# Binding the mixed charged and nonpolar surface of an ECF sigma factor

This site asked a binder to cover exposed leucines, valines and alanines while also satisfying the charges between them, including an acidic cluster. Burying a carboxylate without a partner can cancel the benefit of covering its greasy neighbours. The target was an ECF-subfamily RNA polymerase sigma-70 factor from Virgisporangium, and the binder was an 82-residue helical minibinder.

Target sequence: MTVHGVRPPIRQGVTSVHRERAFGVELCRRHAEALALVASVILANNDAADEVVSDTIAAACRFVDRPDPREVTHAQLARSVYHRCVGRLASRERFLWAWPERDADDCPSFGMSALTTLPISHRAAVALVLFGDHDLAQTATTLSLPLTVVTGHLRDALVKIHAQL

Starting binder: SRFERIISGRFEILERADDDEIENVVRYYRSGGEFRRISSSSSEADFRRRYRRIVALVEGYFGDDDDDSRRRRRRRRRRRRR

The predicted pose of the binder on its target:
Amino acid sequence: MTVHGVRPPIRQGVTSVHRERAFGVELCRRHAEALALVASVILANNDAADEVVSDTIAAACRFVDRPDPREVTHAQLARSVYHRCVGRLASRERFLWAWPERDADDCPSFGMSALTTLPISHRAAVALVLFGDHDLAQTATTLSLPLTVVTGHLRDALVKIHAQL
Amino acid sequence: SRFERIISGRFEILERADDDEIENVVRYYRSGGEFRRISSSSSEADFRRRYRRIVALVEGYFGDDDDDSRRRRRRRRRRRRR
């Protein structure tokens, strides 16, 4: 039903939008929960995290020659989430008054609140490993850090998490 | 075992864990063994609300009007900042 004067769709355009939307919803079903945890751990802001996840999934749907959810991996999406988070944090530093520092209600789950005392690189390392389907080598590549540094970051973060249990 | 105590949250053991032990803990968590235990202080209702919001935002990217409006607003903001 066309209620608000939507222009008559070109048949191909409507079909393409439906396929992209259905594909995006399927990627949400497969990935959104874990990706939201990655973004929340890094940003300490659930609303910003949800926006990053939605942007990431929408961008992935542009590879729709033949939509196949198996060809979009969780690790690829998690890497994109990390880069978008870093971009938001860099922008926040330039416009600090425009973005709330942190809301206690926006903190990750109970076990994750201890991470907010750690630098972004530590939070990203543990988030990618736990929720982003990254092994240590992939994490080192994504963060552009030596493997030994990543292992140390993970030890520090895991210690903080376990201290809250 | 020592590994079982590490994953059960004995942080003193984890703090002294060597690099091989850290890799084993990471491999265990990556396999999904204790994923929910670490993440799960949020209520199911709370996370379902976030999931629905994410789906709605993604669907908005592919709506006929919302997608075009969002792109136009972004382009106007960029021009004003330049």

All structures and binding outcomes here were predictions, with no measurements behind them. Each candidate was made from the best design so far, called the parent. Residues belong to the binder unless marked as the target's.

## Helix 4 and the acidic cluster

Candidate 1 combined R30N, I54A and L57N. R30 had formed a salt bridge with target D133, I54 had nestled among target A32, D50, V53 and S54, and L57 had touched target E51 and S54. The computed verdict: probably a far worse binder. No reliable complex emerged, perhaps because a charge pair and nonpolar bulk were removed together.

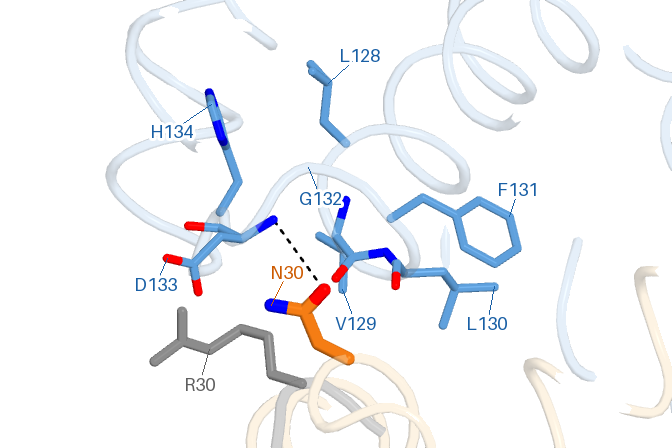
R30N near target V129 and D133, with the old side chain gray, the new one orange and target residues blue. Throughout, dashed lines are the polar contacts of just the one model drawn; the text counts only contacts that most of the models share.

Candidate 2 carried I38L, S39R and R50H. I38 and S39 had made backbone hydrogen bonds to target S109, while R50 had hydrogen-bonded to target S40 and N46 and paired with target D50. With these mutations, predicted affinity fell sharply, and the binder could not be placed with confidence. Histidine, shorter than arginine and mostly neutral, plausibly could not sustain that network.

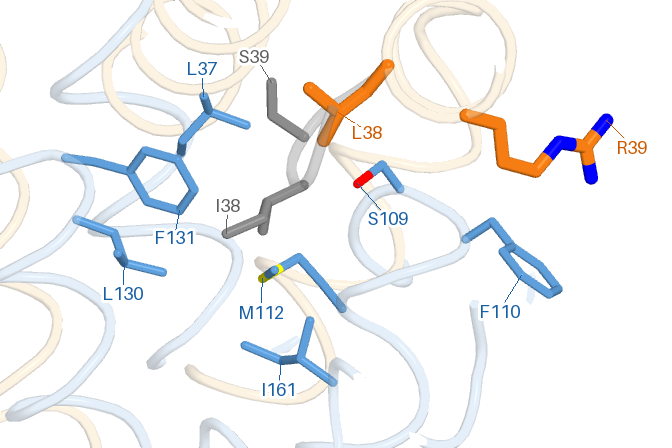
S39R and I38L, laid onto the parent's pose near target S109, F110 and I161.

Candidate 3 joined R50H to V26I and Y29F. V26 had touched target V129, and Y29 had lain against target L158 and H162, hydrogen-bonding to the latter. Checked in silico, it looked like a major downgrade, with no dependable pose. R50H was a recurring suspect, although the missing tyrosine hydroxyl could also have mattered.

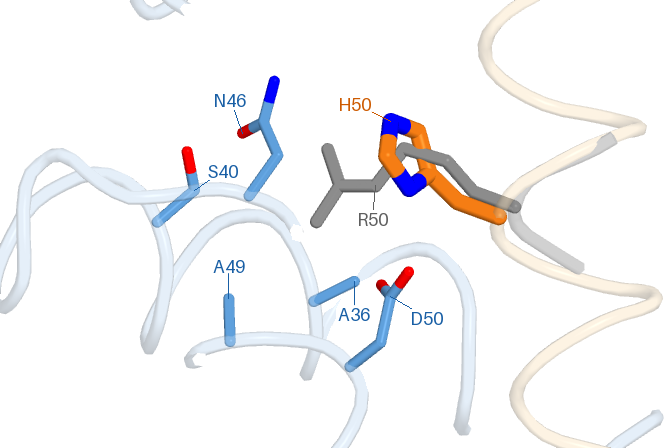
R50H beside target S40, N46 and D50.

Candidate 4 introduced L14T, S39D and I54R, altering the contact of L14 with target L158, V159 and H162, the bond to target S109, and the pocket by target A32. The prediction: probably a worse binder. T14 only grazed target V159, and D39 had no lasting partner. R54 paired with target D50, but that apparently did not offset the losses, which included the R30 salt bridge.

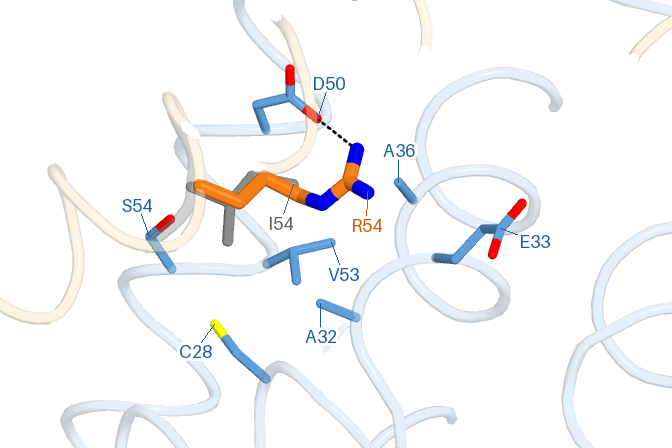
I54R among target A32, A36, D50 and S54.

Candidate 5 tried F47N, I54Y and Y61R. On either side of I54, F47 had touched target E33, and Y61 had covered target A58 and hydrogen-bonded to target D55. Modelled affinity dropped steeply, leaving no trustworthy complex. Tyrosine may have fitted the isoleucine pocket poorly, though its effect was not isolated.

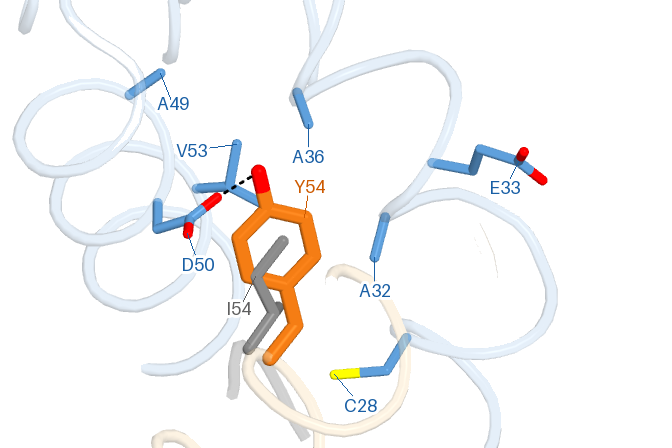
I54Y near target C28, A32, D50 and V53.

## Helices 1 and 2 and the polar contacts

Candidate 6 comprised E23D, R30Y and I54L, at positions that had contacted target L136, D133 and the A32 pocket, respectively. In silico, this looked like a large downgrade, and the binding geometry was unresolved. Two mutations were conservative, but tyrosine cannot supply a salt bridge, and leucine branches differently from isoleucine, so either might have contributed.

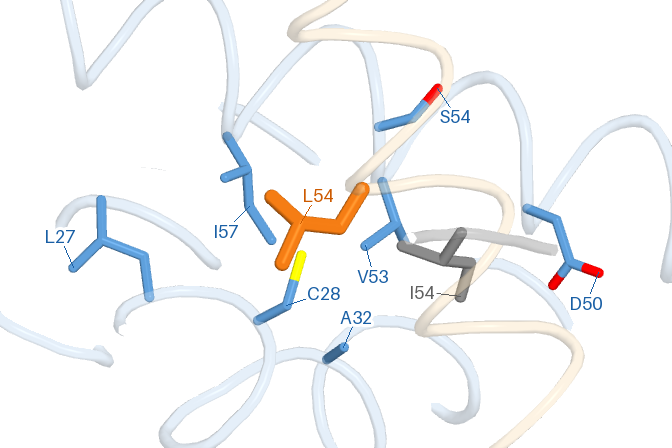
I54L, laid onto the parent's pose near target A32, V53 and S54.

Candidate 7 brought together R30N, E59L and Y61W. E59 had rested on target R21 and V25, while R30 and Y61 had engaged target D133 and D55. The computed call: probably a worse binder. L59 kept both neighbours and W61 still hydrogen-bonded to target D55, but N30 merely brushed the surface, and Y29 lost target L158 and H162. That suggested trouble around helix 2.

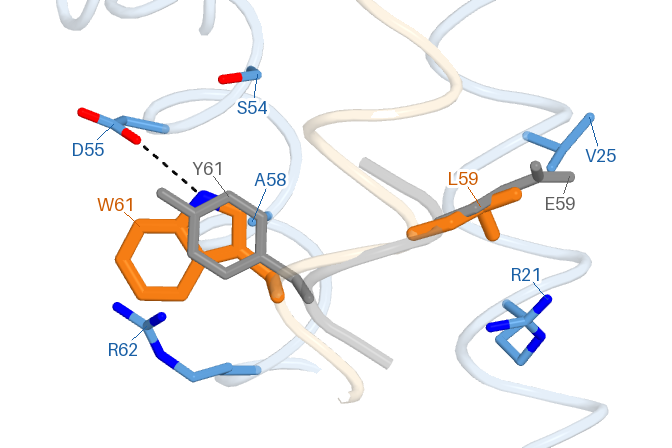
Y61W and E59L with target R21, V25, D55 and A58.

Candidate 8 contained I6V, E23P and R53L. I6 had skimmed target H162, E23 had touched target L136, and R53 had paired with target D47, D50 and E51. Through these mutations, expected affinity fell a long way, with no credible pose. Leucine could not balance the acidic cluster, and proline may have distorted helix 2.

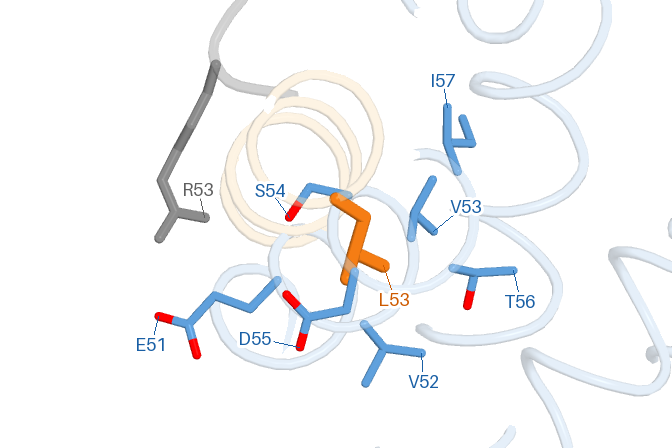
R53L, laid onto the parent's pose near target E51, S54 and D55.

Candidate 9 used R30M, R50Q and Y61F, replacing the partners of target D133, D50 and D55. The computational check pointed to a severe downgrade and gave no settled complex. Each mutation removed a charge or hydroxyl facing a carboxylate, so similar bulk was probably not enough.

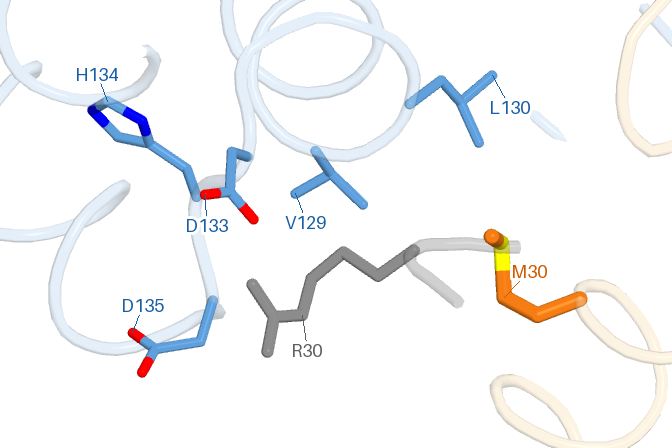
R30M, laid onto the parent's pose near target V129, D133 and D135.

Candidate 10 carried F11I, D46E and R79A. F11 had leaned on target H162, while the other two had no persistent contacts. The prediction: probably a better binder. I11 touched target H162 and A163, E46 grazed target N46, and A79 stayed off the interface. Isoleucine may have fitted the target helix better, but no mutation could be credited alone. All three were carried into the new parent.

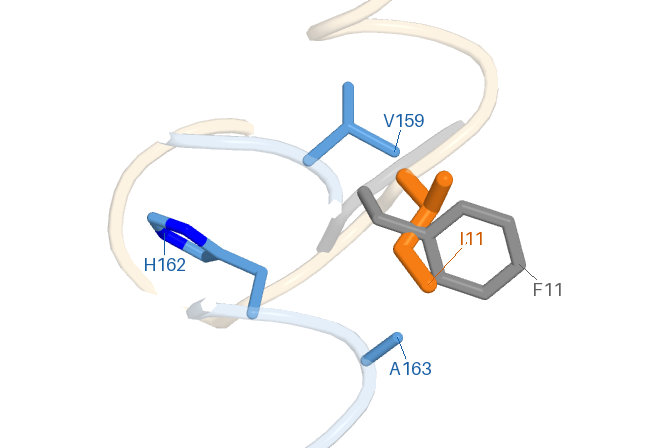
F11I beside target V159, H162 and A163.

Candidate 11 added A17P, E23R and R30I. A17 had made a backbone hydrogen bond to target R155, E23 had touched target L136, and R30 had engaged target V129, L130 and D133. Predicted affinity fell heavily, and no placement was reliable. Losing the salt bridge, reversing a charge and stiffening the loop were all possible causes.

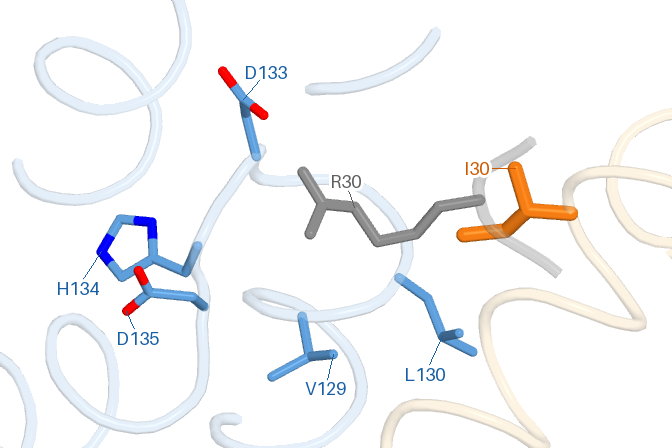
R30I, laid onto the parent's pose near target V129, L130 and D133.

## Helix 3 and the loops

Candidate 12 combined V26I, I38L and R82D. In this parent, V26 had touched target V129, I38 had touched target M112, and R82 had no regular partner. Checked in silico, it looked like a wash and was not kept. I26 retained target V129, L38 met target L165, and D82 remained free. This tolerance cast more suspicion on R50H in candidates 2 and 3.

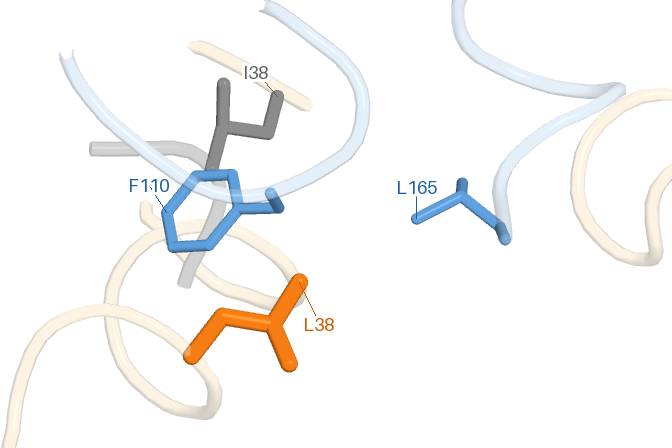
I38L near target F110 and L165, with the parent laid onto the new pose.

Candidate 13 tried S41L, R50E and Y61H. S41 had hydrogen-bonded to the backbone of target F110 and G111, while R50 and Y61 had held target D50 and D55. The computed verdict: probably a much worse binder. No convincing complex formed, plausibly because glutamate repelled target D50 and leucine lacked serine's hydroxyl.

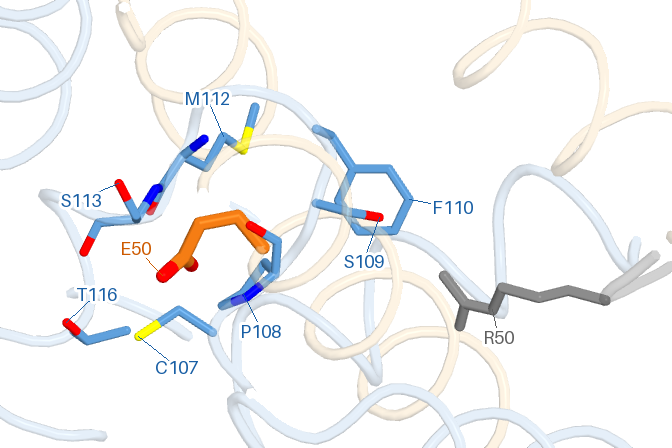
R50E, laid onto the parent's pose, with target S109, F110 and M112 drawn.

Candidate 14 introduced F35Q, S39V and F62L. F35 had touched target F131, S39 had touched target L37, and F62 had spanned target E20, A58 and C61. Modelled affinity held about steady, so the parent stayed. Q35 kept target F131, V39 reached target F110 and F131, and L62 retained only target C61. Gains and losses in packing may have cancelled.

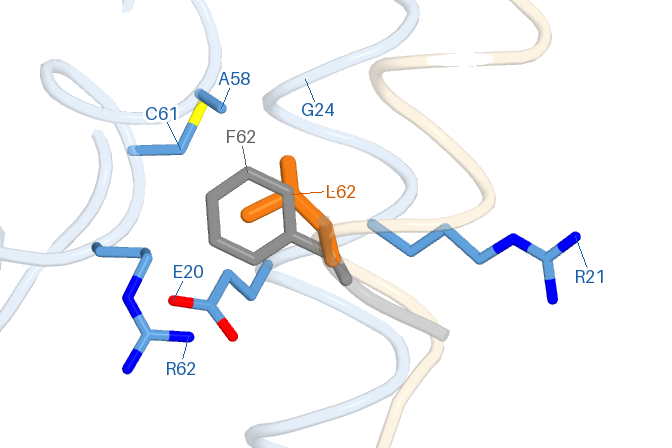
F62L near target E20, A58 and C61.

## The contact faces of helices 1 and 4

Candidate 15 joined E15S to I54L and F62L. E15 had lain against target V159, I54 in the pocket by target A32, and F62 over target C61. In silico, it looked like a steep downgrade, without an interpretable pose. Since F62L had been tolerated in candidate 14, suspicion fell on I54L, shared with candidate 6, although E15S was not excluded.

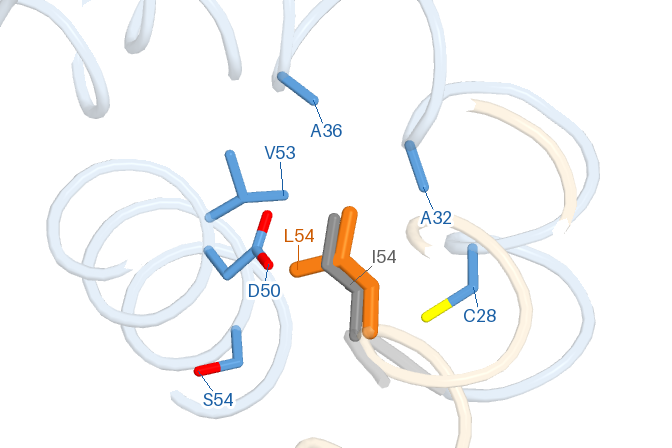
I54L among target A32, D50, V53 and S54.

Candidate 16 comprised I7L, E15L and F47G. I7 had only brushed target H162, E15 had touched target V159, and F47 had covered target E33, L37 and F110. The prediction: probably a better binder, and it became the parent. The pose shifted, with L7 meeting target L130 and L165, L15 covering target L158, V159 and H162, and F3 gaining target L37 and F131. Broader nonpolar packing along helix 1 apparently outweighed the loss of the F47 contacts and of the Y29 bond to target H162.

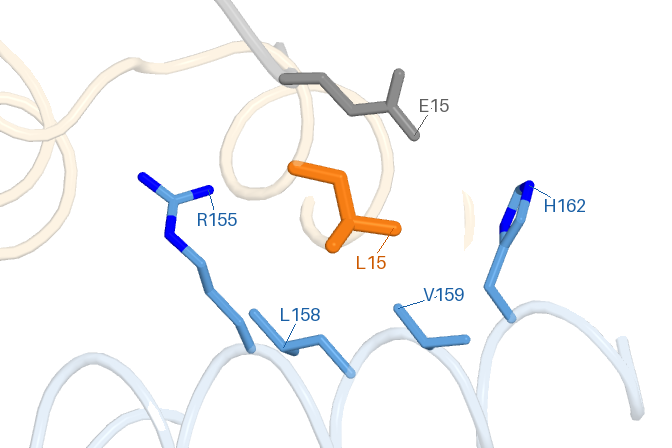
E15L near target L158, V159 and H162, with the previous parent laid onto the new pose.

Candidate 17 carried S8A, F35L and R50H. S8 had touched target L165, F35 had touched target F131, and R50 had linked target S40, N46 and D50. With these mutations, predicted affinity fell sharply. L35 kept its partner, but A8 scarcely reached target L165, and L7 lost its packing. H50 hydrogen-bonded to target D50 but lacked the salt bridge and the bonds to target S40 and N46, a likely part of the cost.

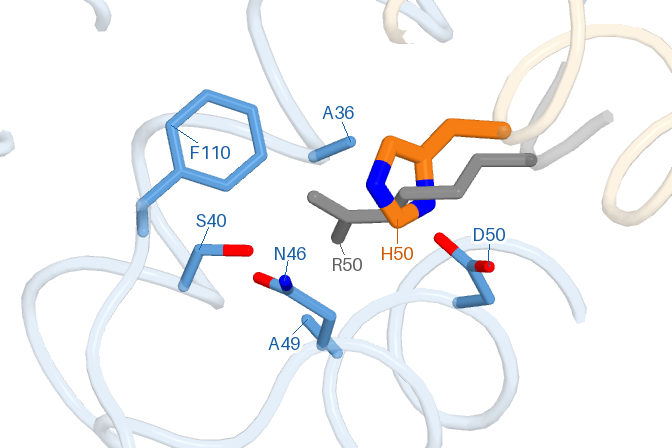
R50H near target S40, N46, D50 and F110.

Candidate 18 combined S39R and S43I with R50H. S39 had grazed target E33, S43 had no stable contact, and R50 had held the same network. The computational check suggested a downgrade. R39 found no partner, I43 reached target F110, and H50 again lacked the salt bridge to target D50. The added packing seemingly could not replace arginine's polar bonds.

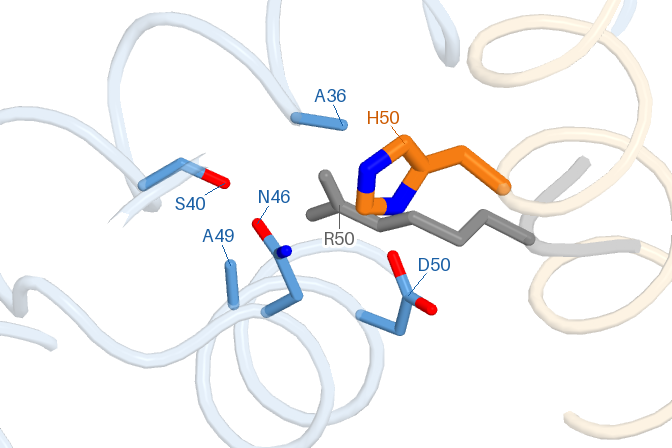
R50H beside target A36, N46 and D50.

## The whole interface

The best design was candidate 16, carrying I7L, F11I, E15L, D46E, F47G and R79A. It was predicted to bind far better than the start, with a confidently modelled interface.

Final binder: SRFERILSGRIEILLRADDDEIENVVRYYRSGGEFRRISSSSSEAEGRRRYRRIVALVEGYFGDDDDDSRRRRRRRRRARRR

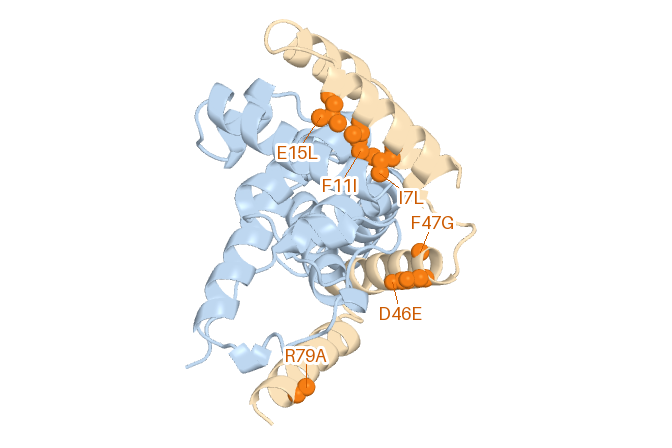
The final complex, with the target pale blue, the binder pale orange and side chains that differ from the start as orange spheres.

The predictions favored a nonpolar face on helix 1, with F3 against target L37, F110 and F131, and aliphatic residues at 7, 11, 14 and 15 along the target stretch from L158 to L165. On helix 4, they favored isoleucine at 54, arginines at 50 and 53 facing the acidic cluster, and Y61 hydrogen-bonding to target D55. R30 supplied another positive charge near target D133 and D135. D19 paired with target R155, and Y51, V55 and V58 surrounded target C28, but these four were never varied.

Positions 26, 35, 38 and 62 tolerated some substitutions, and F47 was dispensable alongside the new helix 1 leucines. The predictions disfavored removing the partners of target carboxylates or reshaping position 54, even to leucine. Every candidate that replaced R30, R50, R53, I54 or Y61 fared worse, although each carried other mutations too.